# Editing a nanobody against a bacterial MmcQ-like protein

The target is a bacterial MmcQ-like protein: MNLNKAKTFCRSLPGAIESVKWGEVLVFTVGEKMFACTDADGESNRISFKVEDERFLELSDRPGFVPAPYLARAKWVMIEDVKTVAEDEAKALLRRSYELVFAKLSKKMQREIGEQV

The starting nanobody, numbered sequentially rather than by an antibody scheme, is: QLQLVESGGGLVQPGGSLRLSCEASGFTSDKYDPGWYRQAPGKQRELVAFIVNGFIYLTADSVKGRFTISRDNAKNTVYLQMNSLRPEDTAIYYCAADVLESGEFITYWGKGTPVTVSS

Computed backbone of the complex, before any changes:
Amino acid sequence: MNLNKAKTFCRSLPGAIESVKWGEVLVFTVGEKMFACTDADGESNRISFKVEDERFLELSDRPGFVPAPYLARAKWVMIEDVKTVAEDEAKALLRRSYELVFAKLSKKMQREIGEQV
Amino acid sequence: QLQLVESGGGLVQPGGSLRLSCEASGFTSDKYDPGWYRQAPGKQRELVAFIVNGFIYLTADSVKGRFTISRDNAKNTVYLQMNSLRPEDTAIYYCAADVLESGEFITYWGKGTPVTVSS
Repeated sequence: MNLNKAKTFCRSLPGAIESVKWGEVLVFTVGEKMFACTDADGESNRISFKVEDERFLELSDRPGFVPAPYLARAKWVMIEDVKTVAEDEAKALLRRSYELVFAKLSKKMQREIGEQV
Repeated sequence: QLQLVESGGGLVQPGGSLRLSCEASGFTSDKYDPGWYRQAPGKQRELVAFIVNGFIYLTADSVKGRFTISRDNAKNTVYLQMNSLRPEDTAIYYCAADVLESGEFITYWGKGTPVTVSS
């Protein structure tokens, strides 16, 4: 995977919005809730995202993955370099993060996002 | 009208504690990410702590283990508990609220509350 493809994939998810937060973090939101983030300046190939609570330890212990800085308590992991991860797997992980965040949105918000796409 | 009002700043000795409060008015309780920044004289404003997605608690490395952000949604109020204070924590502390508006994060700021850590 490469970072530009990962960003493009995140933008393609229904109702996803790309924006800059804290002046230097590129975030991807659905229903105003963050599901992925990376560096806004493109100086790294890292990306962070939400995982299932039961997969957090398994994924965090995997080579090239770490508990996401500052986000680990919320069960976020970081891929230190997306180039080390197969494209299909990276897309599956990012889609799953989106689904986990989307599922916690209100049912009204879920319907509104579905109608806009 | 959107408003952020800080309180709890003051003069404290090294090793002491303070609790800052920020009351947010005009904000919808689940539609903003609240937090704290600080600015020391001659320095850039820096992130201290933030709450994201309503339950993700971020803390800057420089204050990790000493400062704790918390929130009371019923009062629409955010707190910063500052323990083991050091002279380098001397700054104006600003309450902030990030709101996603038309695809862009807009930061709303309080007026700031000064904190001085000195013997």

Every structure and binding outcome here comes from a computer model, and none has been measured.

## Mutant 1: Leu100 to Tyr

Q: Leu100, in the binder's CDR3 loop, rests against target Glu32. What happens when it becomes Tyr?

A: The mutant is predicted to bind more weakly, so the starting design remains the current lead. The model cannot place it reliably, which leaves crowding by the larger ring as only a guess.

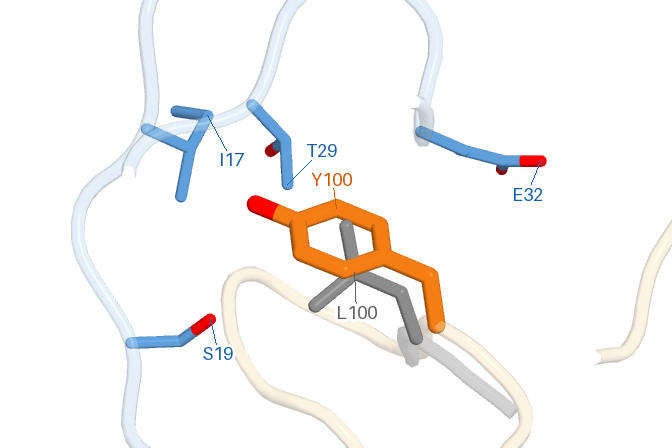
Leu100 to Tyr near target Ile17, Ser19, Thr29 and Glu32, with the old side chain gray, the new one orange and target residues blue. Each close-up shows one of several predicted models, with close polar atoms joined by dashes; some don't hold up in repeat predictions, and the text doesn't count them.

## Mutant 2: Asn53 to Trp

Q: Asn53 in CDR2 lies against target Lys33 and Met34 and hydrogen bonds to the Met34 backbone. How does Trp fare here?

A: The edit is expected to hurt and is dropped. No trustworthy pose emerges, but a bulky indole may not fit where a small amide approaches the target's backbone.

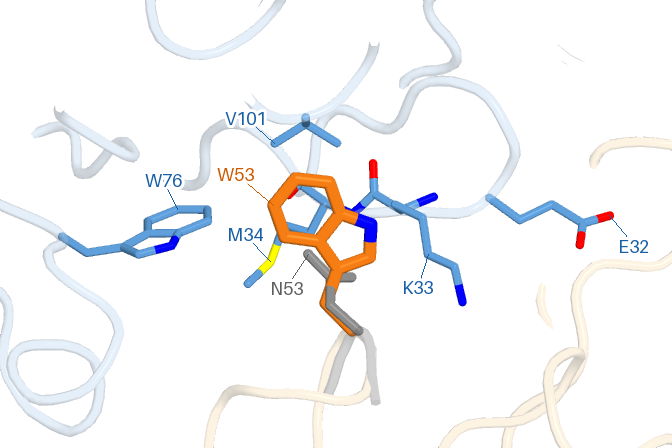
Asn53 to Trp, overlaid on the earlier design's pose, near target Glu32, Lys33, Met34 and Trp76.

## Mutant 3: Phe105 to Tyr

Q: Phe105 in CDR3 covers Ser19, Lys21, Val27 and Thr29 on the target's strands. What does adding a hydroxyl do?

A: This mutant is predicted to bind more tightly and becomes the current lead. Tyr105 still touches Ser19, Lys21 and Val27, but no longer Thr29. A hydroxyl may suit this partly polar surface, though no new hydrogen bond appears to explain the gain.

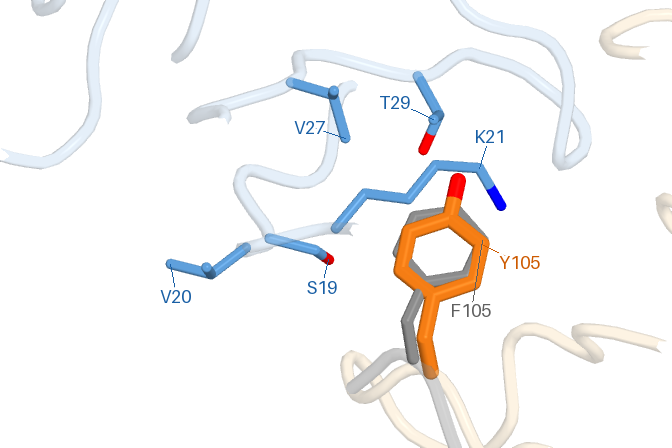
Phe105 to Tyr beside target Ser19, Lys21, Val27 and Thr29.

## Mutant 4: Tyr105 to Trp

Q: The binder's Tyr105 now sits on target Ser19, Lys21 and Val27. How does Trp compare?

A: Trp is inferior by the score, and Tyr stays. The indole keeps those contacts and adds a hydrogen bond to Ser19, so the contacts do not explain the decline. A single ring may simply fit better.

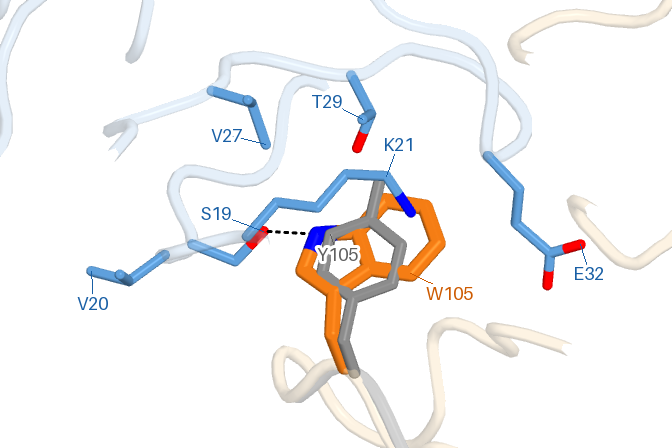
Tyr105 to Trp beside target Ser19, Lys21, Val27, Thr29 and Glu32.

## Mutant 5: Asn53 to Asp

Q: The binder's Asn53 touches target Lys33 and Met34 and bonds to the latter's backbone. What follows from Asp, similar in shape but charged?

A: Predicted binding is much weaker, and Asn is kept. The model finds no dependable pose. Since size hardly changes, the likely cause is the added charge or the loss of the amide's hydrogen bond donor.

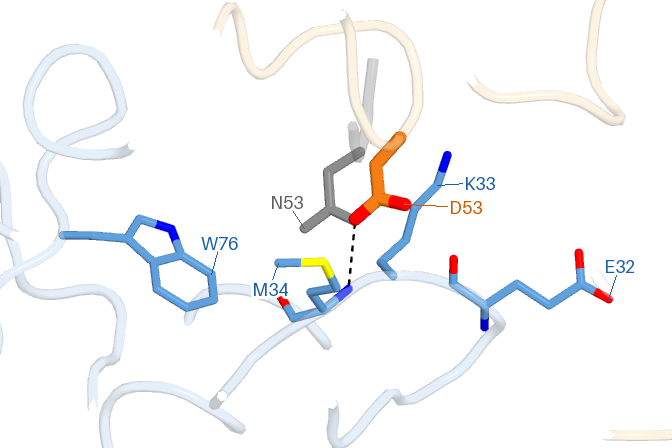
Asn53 to Asp near target Glu32, Lys33, Met34 and Trp76.

## Mutant 6: Tyr57 to Trp

Q: Tyr57 in CDR2 only grazes target Tyr70. What does the larger Trp do?

A: It is expected to hurt, so the current lead stands. Trp57 is just as marginal a neighbor of Tyr70. The extra bulk buys no new contact, and the reason for the decline is unclear.

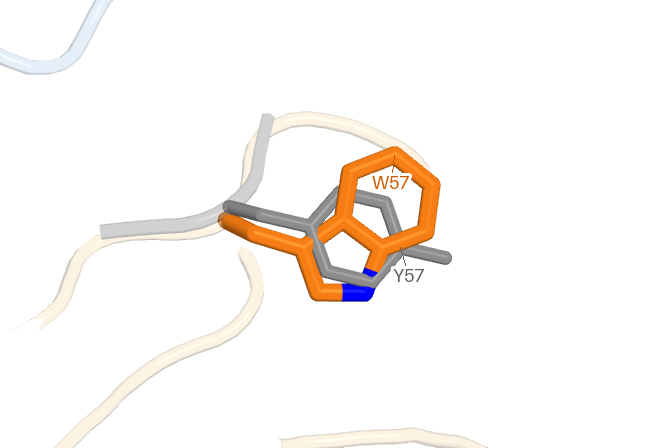
Tyr57 to Trp, with no target residue near enough to be drawn.

## Mutant 7: Ile56 to Tyr

Q: Ile56 in CDR2 nestles against a hydrophobic patch formed by target Leu71, Ala74 and Trp76. How does Tyr do there?

A: The mutant is predicted to bind more weakly and is set aside. Tyr56 reaches Ala74 and Trp76 but loses Leu71. The branched aliphatic chain probably matches this patch better than a flat ring with a polar tip.

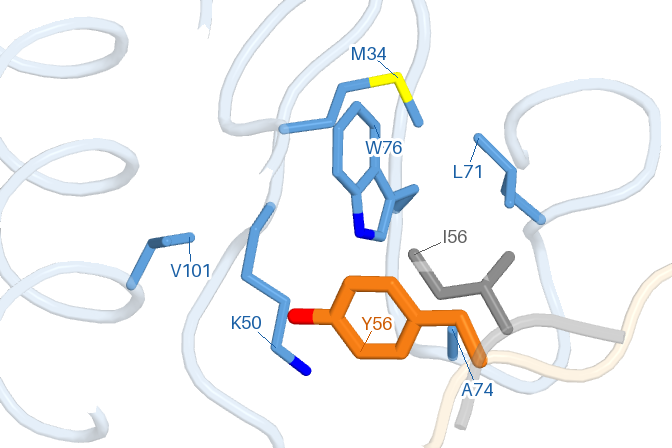
Ile56 to Tyr among target Met34, Leu71, Ala74 and Trp76.

## Mutant 8: Phe55 to Asp

Q: Phe55 in CDR2 leans on target Ala74. What comes of trading its ring for the short, acidic Asp?

A: The mutant is far superior by the score and becomes the current lead, carrying Asp55 and Tyr105. Asp55 gives up Ala74 and forms a salt bridge with Lys104 on a target helix. Elsewhere, binder Asp98 gains a hydrogen bond to target Trp22. The charge pair seems worth more than the small hydrophobic contact, and the added bond may contribute.

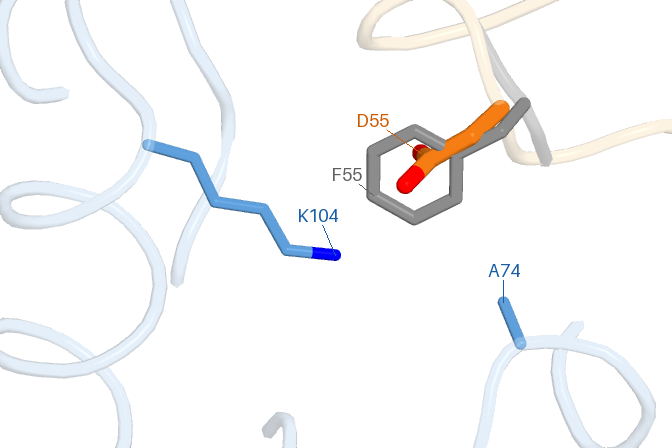
Phe55 to Asp with target Ala74 and Lys104.

## Mutant 9: Asp98 to Ser

Q: Asp98 in CDR3 makes a salt bridge with target Lys21 and a hydrogen bond to target Trp22. What if it becomes Ser?

A: The edit is expected to hurt badly and is not kept. Ser98 makes neither bond and only brushes Lys21. Binder Asp61 also stops packing against target Tyr70, and binder Gly103 loses its backbone hydrogen bond to target Ser19. The carboxylate appears to help seat the wider interface.

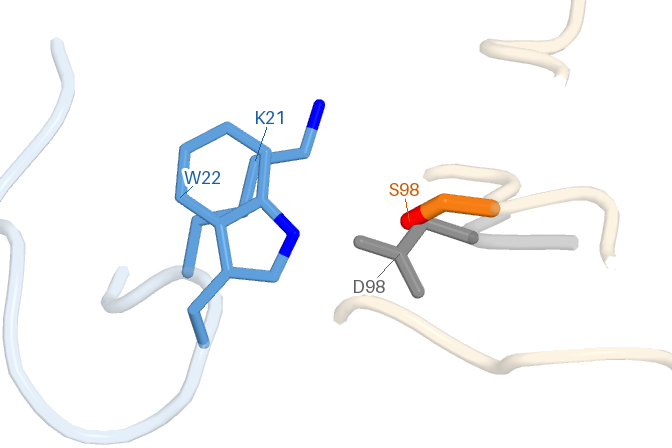
Asp98 to Ser with target Lys21 and Trp22.

## Mutant 10: Tyr105 to Trp, with Asp55 present

Q: In the current lead, Tyr105 still meets target Ser19, Lys21 and Val27. How does Trp fare in this background?

A: Weaker binding is again predicted, and Tyr remains. Trp105 keeps Lys21 and Val27 and hydrogen bonds to Ser19, but no longer packs against that serine. The backbone bond from binder Gly103 to Ser19 also goes. Both Trp mutants suggest that the larger ring fits less well despite its hydrogen bond.

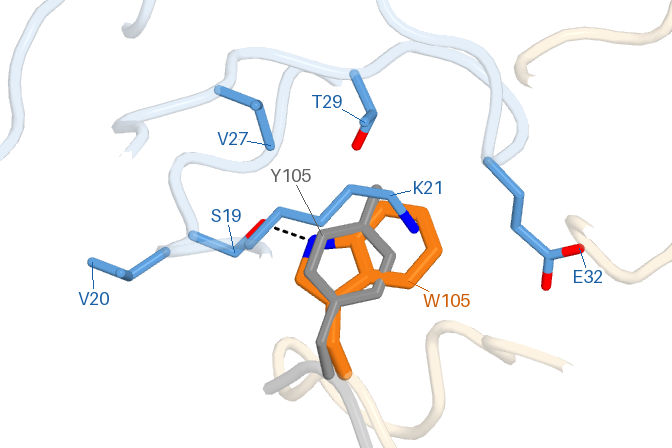
Tyr105 to Trp near target Ser19, Lys21, Val27, Thr29 and Glu32.

## Mutant 11: Asn53 to Asp, with Asp55 present

Q: The current lead's Asn53 retains its contacts with target Lys33 and Met34, including the backbone bond. What does Asp do now?

A: It is far inferior by the score and is dropped. Asp53 still touches Lys33 and is modelled bonding to the Met34 backbone, but its packing against Met34 is gone. Binder Val52 picks up target Lys21 and Met34, while binder Asp61 loses its packing with target Tyr70. Taken with the Trp result, this suggests a site suited to a small, neutral side chain.

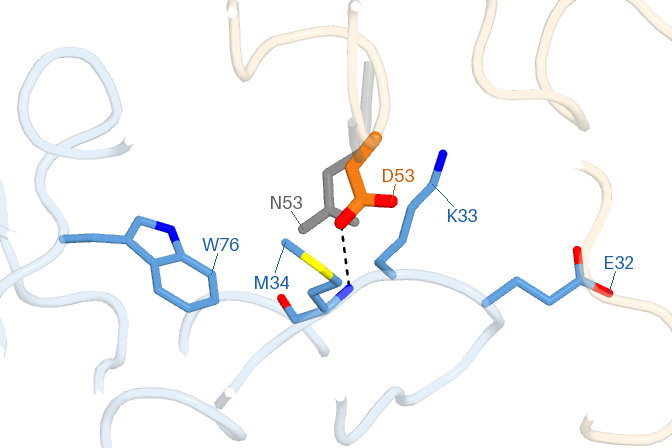
Asn53 to Asp beside target Glu32, Lys33, Met34 and Trp76.

## Mutant 12: Gly103 to Ser

Q: Gly103 in CDR3 hydrogen bonds through its backbone to target Ser19. What is the effect of Ser?

A: Predicted binding is essentially unchanged, and the current lead keeps Gly. Ser103 makes the same bond, probably because a backbone contact can tolerate a small added side chain.

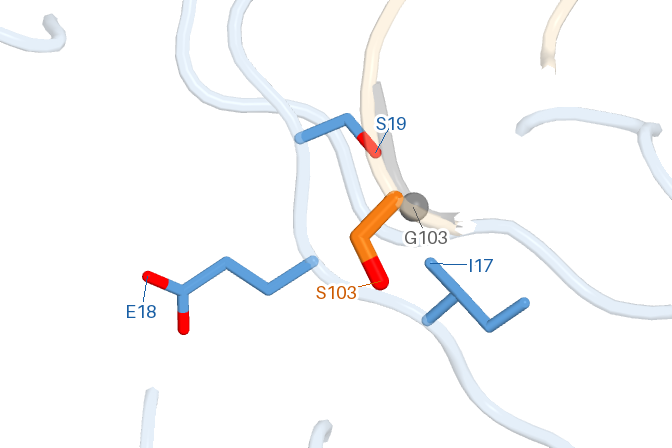
Gly103 to Ser near target Ile17, Glu18 and Ser19.

## Mutant 13: Val52 to Leu

Q: Val52 in CDR2 sits against target Trp22. How does Leu, one carbon larger, compare?

A: The mutant is predicted to bind more weakly, so Val stays. Leu52 touches target Lys21 as well as Trp22. However, the binder's framework loses contacts: Leu47 leaves Trp22, and Asp61 loses both its hydrogen bond and its packing with target Tyr70. The longer side chain may nudge the partners out of register.

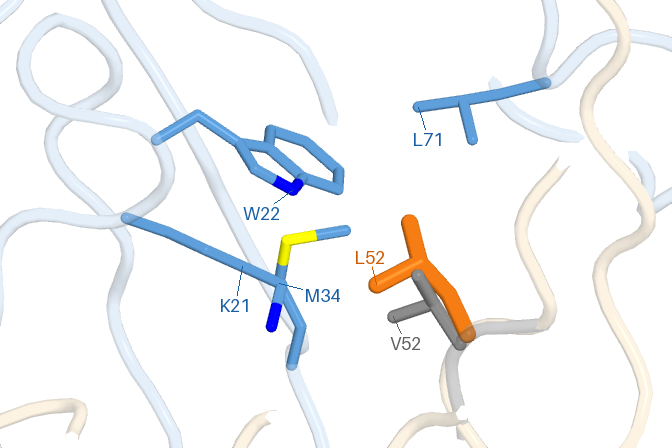
Val52 to Leu among target Lys21, Trp22, Met34 and Leu71.

## Mutant 14: Tyr105 to Glu

Q: The binder's Tyr105 lies across target Ser19, Val27 and the positively charged Lys21. What happens with Glu?

A: This edit is expected to hurt greatly and is discarded. Glu105 forms a salt bridge with Lys21, and binder Leu100 gains target Ile17, but the ring's packing disappears. Binder Leu47 and Asp98 lose their contacts with target Trp22, and binder Gly103 its bond to Ser19. With binder Asp33 and Asp98 already pairing with Lys21, another acid probably adds less than the ring provides.

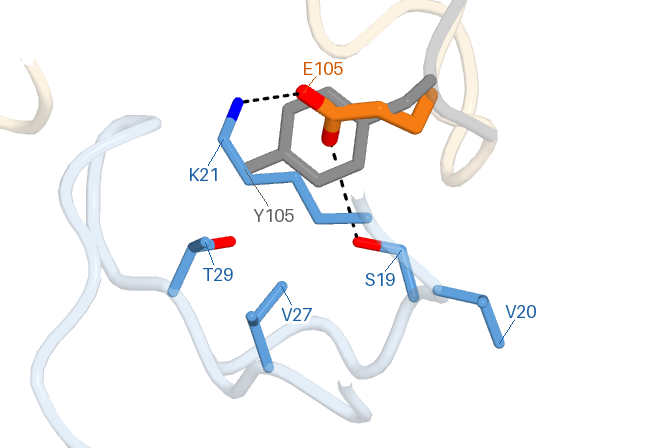
Tyr105 to Glu beside target Ser19, Lys21, Val27 and Thr29.

## Mutant 15: Leu100 to His

Q: In the current lead, Leu100 of CDR3 contacts target Thr29 and Glu32. How does His fare?

A: His is far inferior by the score, and Leu is retained. His100 leaves those partners, touching target Ile17 and hydrogen bonding to target Ser19 instead. As Tyr also does poorly here, the position seems to prefer an aliphatic chain to a polar ring.

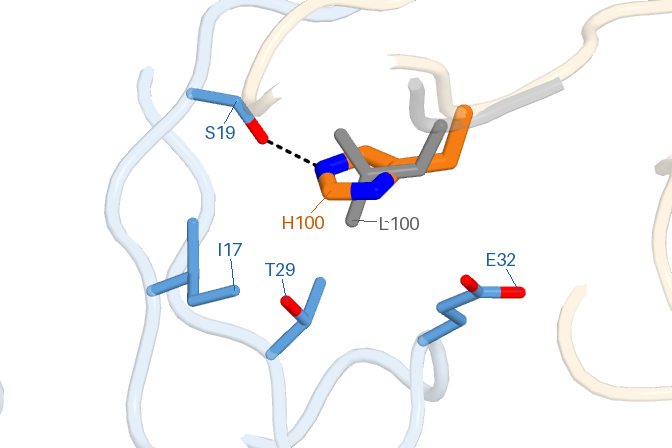
Leu100 to His near target Ile17, Ser19, Thr29 and Glu32.

## Mutant 16: Val52 to Glu

Q: The binder's Val52 touches target Trp22, next in sequence to Lys21. What does Glu do here?

A: Much weaker binding is predicted, and the current lead stands. The pose is too uncertain for its contacts to be read. Glu is longer than Val, as Leu is, and may also bury a charge against the tryptophan.

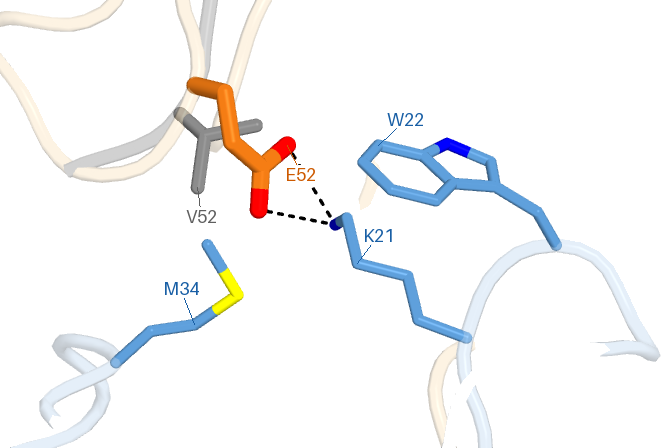
Val52 to Glu with target Lys21, Trp22 and Met34.

## Mutant 17: Phe50 to Arg

Q: Phe50 in CDR2 presses against target Trp22. What results from Arg, which can also stack on aromatic rings?

A: The mutant is predicted to bind far more weakly and is not kept. Arg50 still meets Trp22, but binder Leu47 and Leu58 lose it, and binder Asp61 loses its hydrogen bond to target Tyr70. The charge likely disrupts the hydrophobic cluster around the tryptophan.

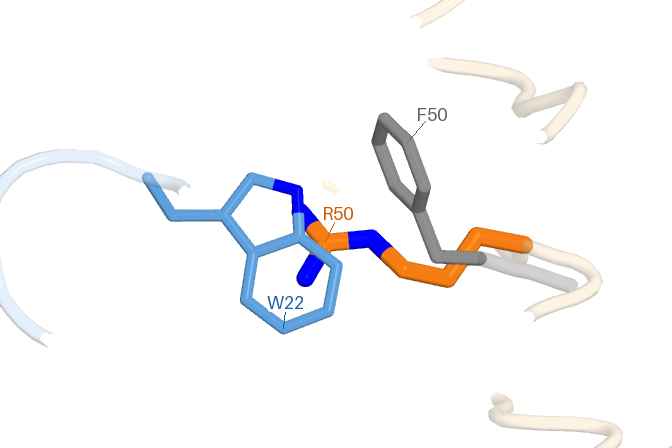
Phe50 to Arg with target Trp22.

## The best design and what the predictions favor

The best design carries Phe55 to Asp and Phe105 to Tyr. It is predicted to bind far more tightly than the start, with moderate confidence in the modelled interface.

Its sequence is: QLQLVESGGGLVQPGGSLRLSCEASGFTSDKYDPGWYRQAPGKQRELVAFIVNGDIYLTADSVKGRFTISRDNAKNTVYLQMNSLRPEDTAIYYCAADVLESGEYITYWGKGTPVTVSS

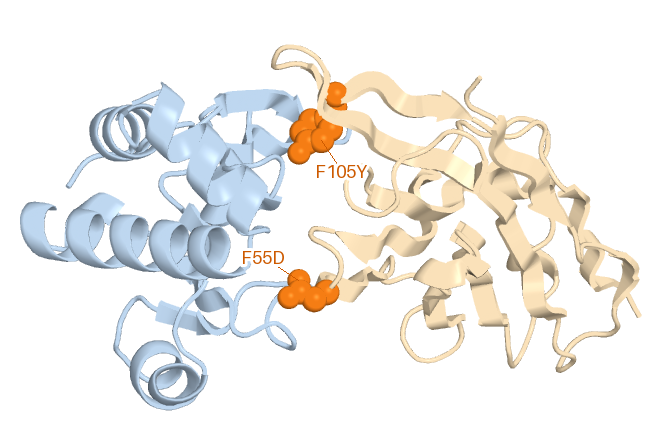
The final complex, with the target pale blue, the binder pale orange and the side chains that differ from the start as orange spheres.

The predictions favor a hydrophobic cluster around target Trp22, made of binder Leu47, Phe50, Val52 and Leu58, with the aliphatic Ile56 covering target Leu71, Ala74 and Trp76. They favor acids facing the target's lysines: Asp55 for Lys104, and Asp98 for Lys21. Binder Asp33 also pairs with Lys21, while binder Asp30, Lys31 and Asp61 meet target Lys33, Glu32 and Tyr70 respectively, though no mutant tests these directly.

Along the target's strands, the preferred binder residues are a small neutral amide at 53, an aliphatic chain at 100 and a single aromatic ring at 105, where Tyr is the best of those tried. Position 103 accepts Gly or Ser.

The predictions disfavor extra bulk at binder positions 52, 53, 56, 57 and 100, and Trp at 105. The largest penalties come from Arg at 50, an acid at 52, 53 or 105, His at 100, and removing the acid at 98. A new hydrogen bond or salt bridge is not enough in itself to improve predicted binding, and should be weighed against the contacts lost across the whole interface.